How do you grip a surface where charge and grease sit side by side? Our target, a RelE/StbE family addiction module toxin from Eubacteriales, offers a helical face studded with lysines, next to loops and a strand bearing hydrophobic side chains. Lysine poses the problem in miniature: its positive tip pairs with acids, while its hydrocarbon stem can nestle against nonpolar groups.

The binder is a 117-residue nanobody. All structures and binding outcomes here are computed rather than measured.

Target sequence: MRFKVRINPVAIADMQEIKAYITEDNPEAAEKMGTAIYSKIEKLADFPEMGVSLGAKINIKTDYHFLVCGVYLIFYKIEGEFVSVYRILNGVRDYLSILFSDELSKDLKSNYLQPSQMWRLSRSPGMSAEPMAERSPAT

Starting nanobody: QVQLQESGGGLVQAGGSLRLSCKASGIILSLADVTWYRQAPGKERELVALILDTGNTNTVDSVKGRFTISRDNVQNTVYLEMNNLKPEDTAVYYCNAFALDTADDYWGQGTQVTVSS

Numbering runs sequentially along each chain, without an antibody scheme. Of the nanobody's binding loops, CDR1 and CDR2 supply Asp33 and Asp53, which form salt bridges with target Lys40. CDR2 and the framework cover target Phe47 and Met50, while CDR3 lies along the helical face. Each variant is made from, and compared with, the best design so far, called the template.

Q: Is T54Y+L100E an upgrade?

A: No, it is predicted to be a large downgrade. In the template, binder Thr54 grazes target Val68, and binder Leu100 rests against target Lys40. With a bulky ring at one position and an acid at the other, the variant has no reliable modelled position on the target. This pair alone cannot tell us which change is responsible.

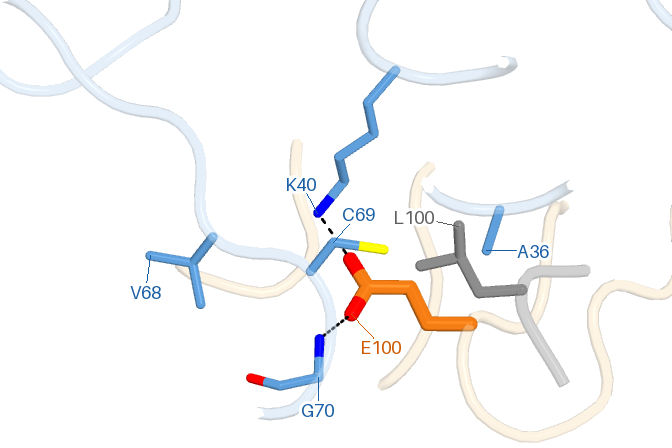
L100E near target Ala36, Lys40 and Val68, with the old side chain gray, the new one orange and target residues blue. The close-ups each come from a single predicted structure, whose polar contacts are dashed; some don't hold up in repeat predictions, and the text doesn't count them.

Q: How would D105F change the binder's engagement with the target?

A: It sharply weakens predicted engagement. Asp105, in the binder's CDR3, has no consistent contact with the target, yet phenylalanine here leaves the docking uncertain. The contacts don't explain this, though the aspartate may help the loop keep its shape.

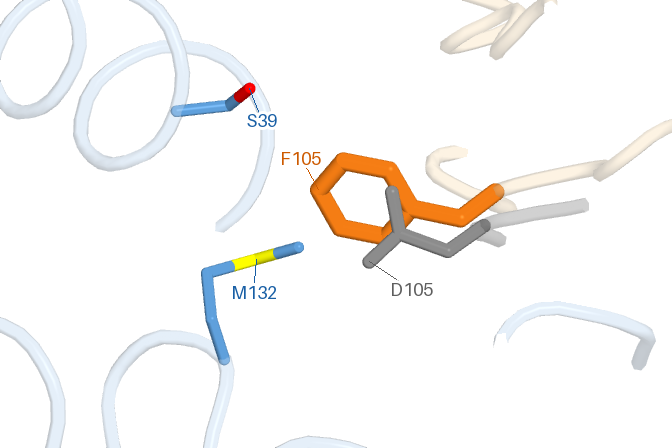
D105F, shown with target Ser39 and Met132.

Q: Could you tell me whether L50R tends to improve or spoil binding?

A: It tends to spoil predicted binding, and badly. Leu50, in the binder's CDR2, lies against target Lys43 and Phe47, and the arginine variant finds no convincing fit. A plausible reason is that a long, positive side chain now sits beside a lysine, where a compact hydrophobic one used to be.

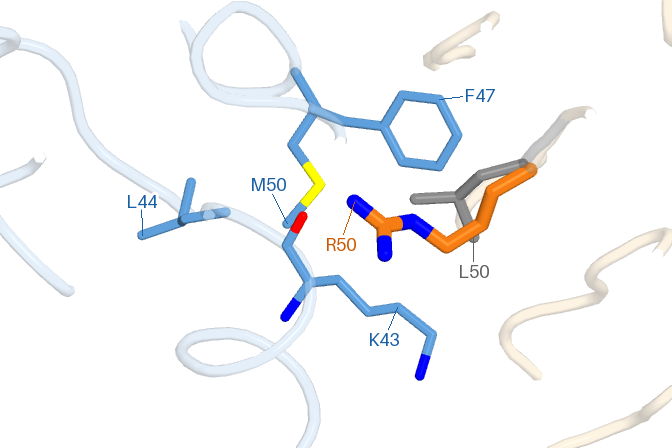
L50R laid onto the template's pose, with target Lys43, Phe47 and Met50.

Q: Would you expect L100E alone to destabilise the complex?

A: Yes, the complex is predicted to be much less stable. An acid near target Lys40 sounds attractive, but replacing binder Leu100 is enough to lose a dependable docking arrangement. Leucine probably covers the lysine's stem, while binder Asp33 and Asp53 already serve its charge. This change could account for the first variant's result, so T54Y remains unjudged.

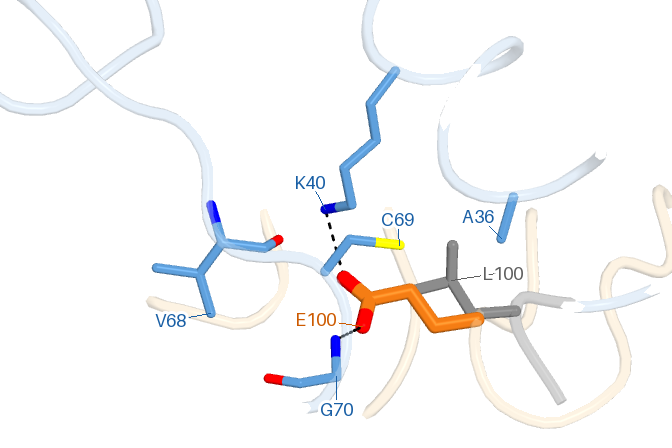
L100E, with target Ala36, Lys40, Val68 and Cys69.

Q: Can I order F98Y+A103D without worrying about losing binding?

A: No, binding is expected to drop steeply. In CDR3, binder Phe98 covers target Thr35, Ala36 and Ser39, while binder Ala103 tucks against target Lys32 and Thr35. The variant cannot be placed with confidence. Both changes add polar groups that may be costly to shield from water, but their effects can't be separated.

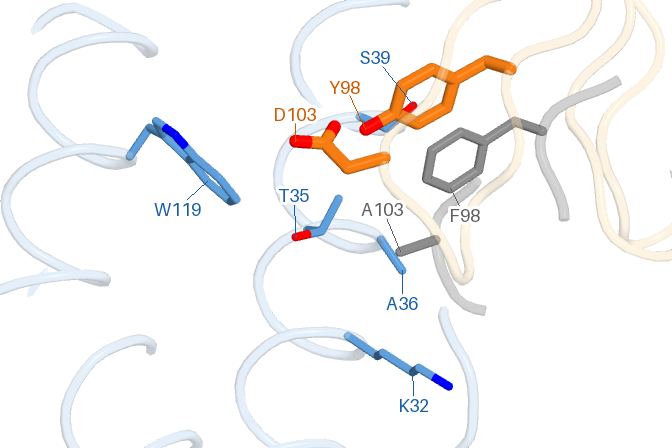
F98Y+A103D, with target Lys32, Thr35, Ala36 and Ser39.

Q: What verdict would you give N56D+L100F?

A: Unfavourable; predicted binding goes down. Asn56, in the binder's CDR2, hydrogen-bonds to the backbone of target Met50, whereas Asp56 makes no lasting contact, perhaps because it lacks the amide's hydrogen-bond donor. Binder Phe100 keeps the contact with target Lys40 and also reaches Ala36. The lost bond is a reasonable suspect, though the larger ring may have its own cost.

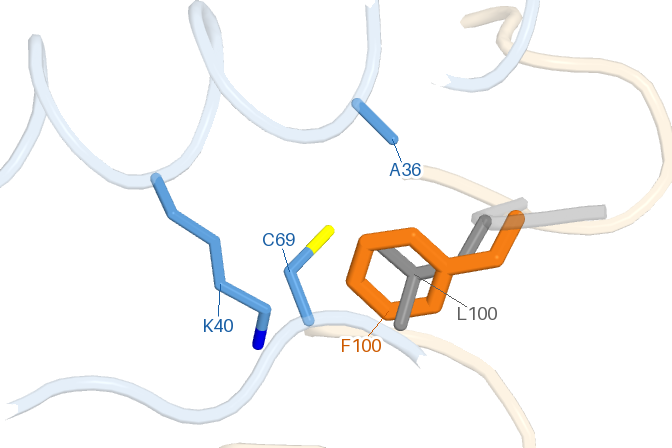
L100F, with target Ala36, Lys40 and Cys69.

Q: Is T102D an upgrade?

A: Yes, a predicted upgrade, and it becomes the template. Binder position 102, in CDR3, only brushes target Lys32, whether it holds threonine or aspartate. No new contact explains the gain, but opposite charges attract at a distance, so an acid near this lysine may help without a salt bridge.

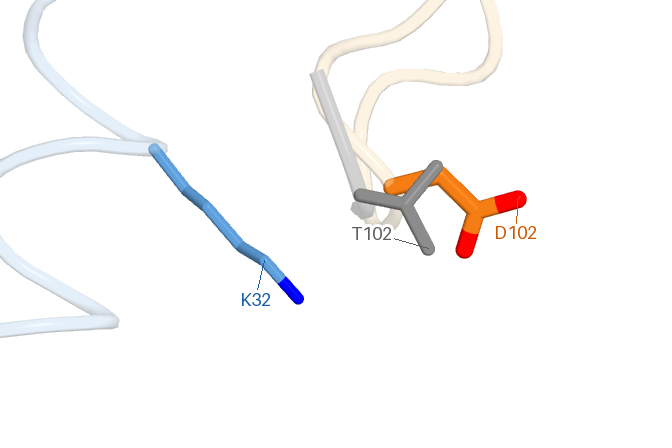
T102D beside target Lys32.

Q: How would D33Q+L50M affect engagement?

A: It greatly weakens modelled engagement. Glutamine removes the charge behind binder Asp33's salt bridge to target Lys40. Methionine replaces binder Leu50, which meets target Lys43 and Phe47, with a more flexible chain. No trustworthy bound arrangement emerges. Losing the charge seems the harsher change, but neither is tested alone.

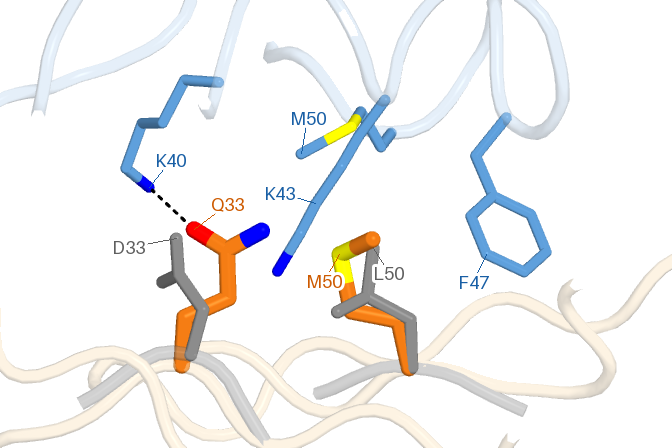
D33Q+L50M, with target Lys40, Lys43, Phe47 and Met50.

Q: Does T35I+D104A tend to improve or spoil binding?

A: It tends to improve predicted binding, and both changes join T102D in the template. The binder's Thr35, in CDR1, hardly reaches target Lys43; isoleucine settles against it, while binder Leu50 gives up its contact with that lysine. Binder position 104, in CDR3, has no steady target partner before or after. Hydrophobic packing on the lysine's stem is an appealing explanation, although D104A could contribute indirectly.

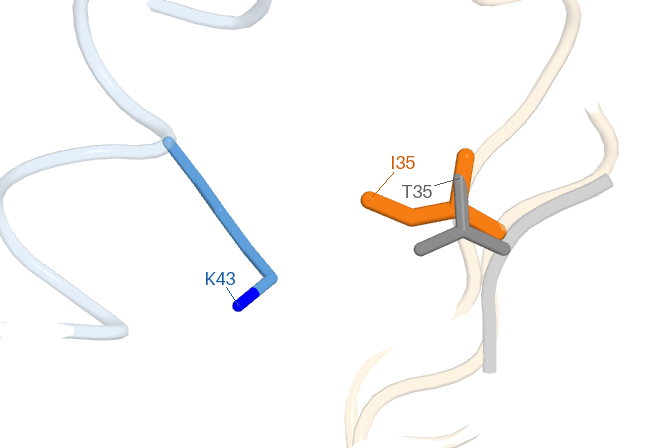
The binder's T35I beside target Lys43.

Q: Would you expect D33F+D53E to destabilise the complex?

A: Yes, the prediction is severe destabilisation. Binder Asp33 and Asp53 both pair with target Lys40, and changing them together leaves no credible docking. Phenylalanine cannot form a salt bridge, while glutamate keeps the charge but carries it farther out. Whether D53E alone would be tolerated is unknown.

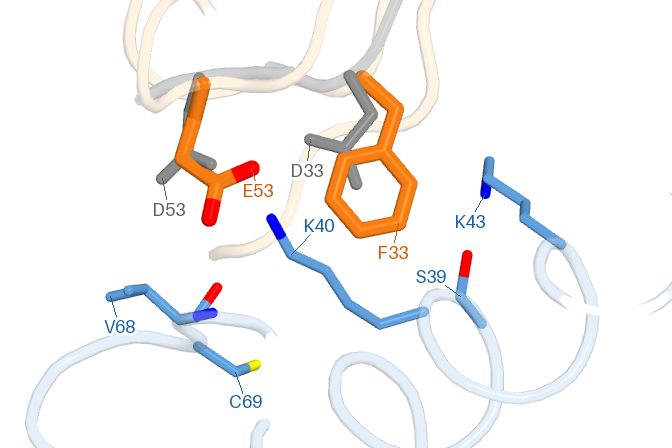
D33F+D53E laid onto the template's pose, with target Ser39, Lys40, Lys43 and Val68.

Q: Can I order D33K+T54S and count on keeping binding?

A: No, computed binding falls a long way. Lysine reverses the charge of binder Asp33, plausibly turning attraction to target Lys40 into repulsion. Serine trims a methyl group from binder Thr54, which in this template leans on target Val68. The variant's placement is too uncertain to read new contacts, and either change may contribute.

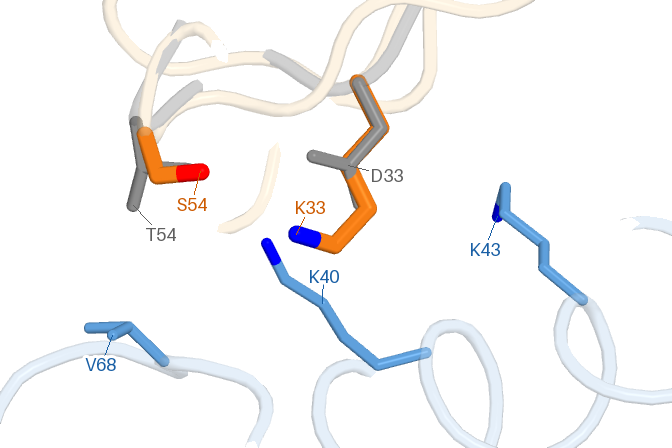
D33K+T54S laid onto the template's pose, with target Lys40, Lys43 and Val68.

Q: What is the verdict on L52D+T59A?

A: Strongly unfavourable; predicted binding goes well down. In CDR2, binder Leu52 presses against target Met50, whereas binder Thr59 merely skims target Phe47. The variant has no well-defined binding mode. Aspartate is a poor partner for methionine's nonpolar side chain, making L52D the likelier, though unproven, cause.

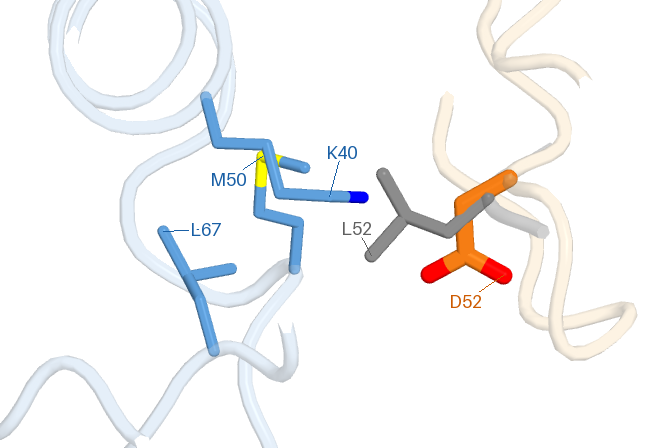
L52D, with target Lys40, Met50 and Leu67.

Q: Is D102T+A103T an upgrade?

A: No, a predicted downgrade. Binder position 102 still brushes target Lys32, and binder Thr103 meets target Lys32 and Thr35 as alanine does. Elsewhere, binder Phe98 loses contact with target Thr35 and Ala36, while binder Asn58 gains contact with target Met50. Undoing the helpful T102D probably costs something, and the branched threonine at 103 may also nudge CDR3 off the helix.

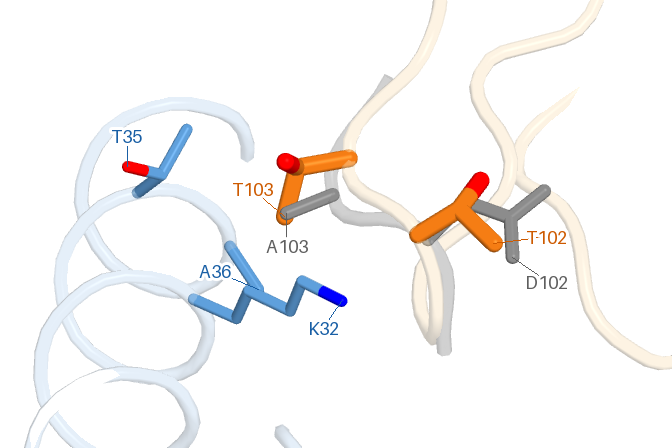
D102T+A103T, with target Lys32, Thr35 and Ala36.

Q: How would D33W+L100Q change engagement with the target?

A: It weakens predicted engagement drastically. Both binder positions address target Lys40, Asp33 through charge and Leu100 through packing. With a large neutral ring and a polar amide in their places, the nanobody finds no convincing seat. Either loss could matter, and the result fits the earlier setbacks involving these positions.

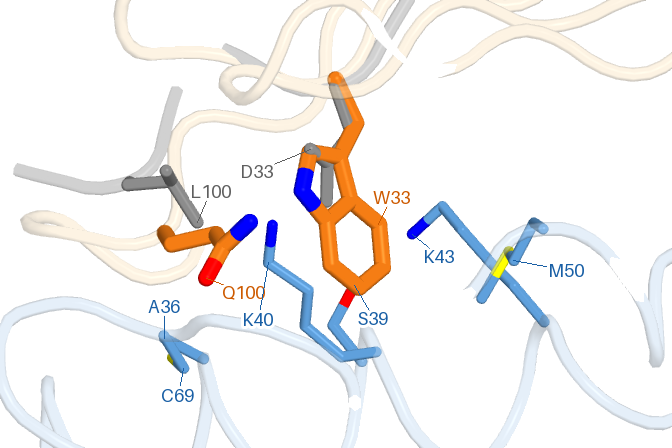
D33W+L100Q laid onto the template's pose, with target Ala36, Lys40, Lys43 and Met50.

Q: Could you tell me whether T54F+N58G tends to improve or spoil binding?

A: It tends to improve computed binding, and both CDR2 changes enter the template. Where binder Thr54 meets only target Val68, phenylalanine spans Leu67 and Val68, a natural match of ring and hydrophobic strand. Binder Gly58 retains just a trace of asparagine's contact with target Phe47, and binder Asn56 gains a hydrogen bond to the backbone of target Gly51. The ring may supply the gain, glycine may let the loop settle, or both.

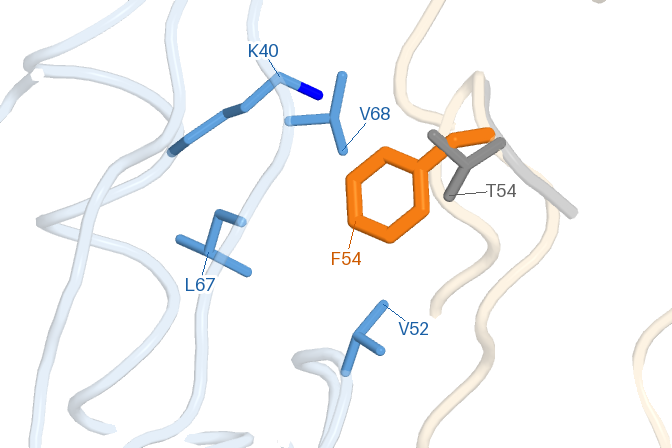
T54F, with target Lys40, Val52, Leu67 and Val68.

Q: Would you expect D101S+A103G to destabilise the complex?

A: Yes, the modelled complex is greatly destabilised. Binder Ala103 sits snugly against target Lys32 and Thr35, but glycine scarcely reaches them. Binder position 101 grazes target Lys32 either way, though serine removes its negative charge. Lost packing, weaker attraction and a floppier CDR3 are all possible contributors.

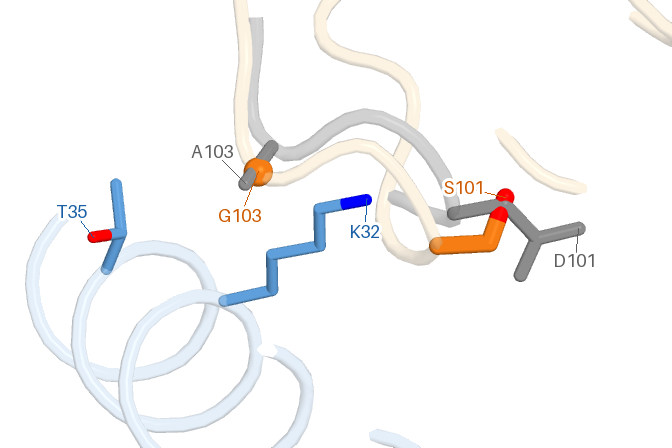
D101S+A103G, with target Lys32 and Thr35.

Q: Can I order L52V+L100I without worrying about losing binding?

A: No, binding is expected to drop. Binder Leu52's packing against target Met50 gives way to valine's glancing contact with Met50 and Lys40. Likewise, binder Ile100 only skims target Ala36 and Lys40, where leucine rests on the lysine. A new hydrogen bond from binder Asp61 to the backbone of target Met1 evidently doesn't compensate. Both replacements are hydrophobic, which suggests that reach and branching matter at one or both positions.

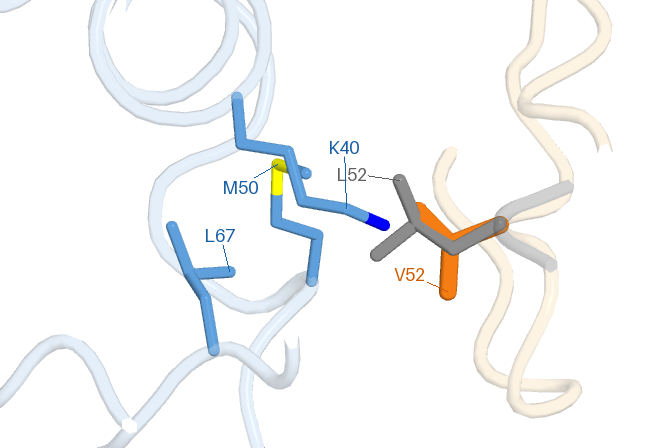
L52V, with target Lys40, Met50 and Leu67.

The best design overall carries T35I+T54F+N58G+T102D+D104A. It is predicted to bind far better than the starting nanobody, with a confidently modelled interface.

Final nanobody: QVQLQESGGGLVQAGGSLRLSCKASGIILSLADVIWYRQAPGKERELVALILDFGNTGTVDSVKGRFTISRDNVQNTVYLEMNNLKPEDTAVYYCNAFALDDAADYWGQGTQVTVSS

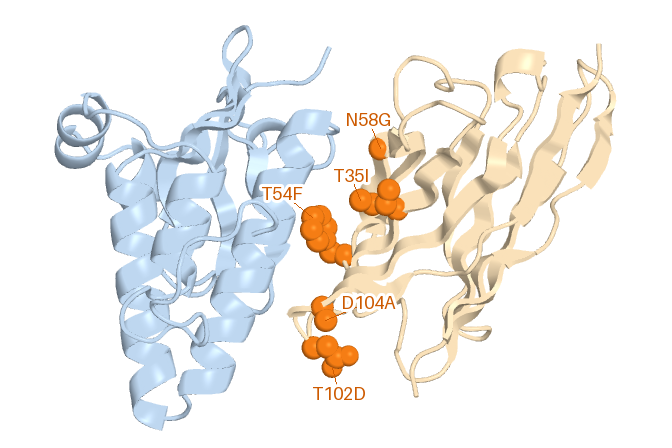
The final complex, with the target pale blue, the binder pale orange and side chains that differ from the start as orange spheres.

So what does this target want? Around target Lys40, the predictions favour both charge and grease: salt bridges from binder Asp33 and Asp53, with Leu100 packed alongside. Farther along the helical face, they favour designs with hydrophobic binder Ile35 against target Lys43, and aromatic binder Phe98 over target Thr35, Ala36 and Ser39. Near target Lys32, the preference is for a small alanine at binder position 103 and an acid at 102, the only gain traced to a single change.

The rest of the favoured interface is mostly nonpolar. Binder Leu47, Leu50 and Val60 gather around target Phe47, with Leu50 also meeting target Lys43 and Met50 in the final model. Binder Leu52 covers target Met50, and binder Phe54 extends onto target Leu67 and Val68. The amide of binder Asn56 adds hydrogen bonding to the backbone of target Met50 and Gly51.

The predictions argue most directly against arginine at binder position 50, glutamate at 100 and phenylalanine at 105. Paired changes also counsel against replacing binder Asp33, putting an acid at 52 or 56, or making Ala103 larger or smaller. Overall, they favour keeping the acids that already pair with lysine and preserving the shape of the hydrophobic side chains around them.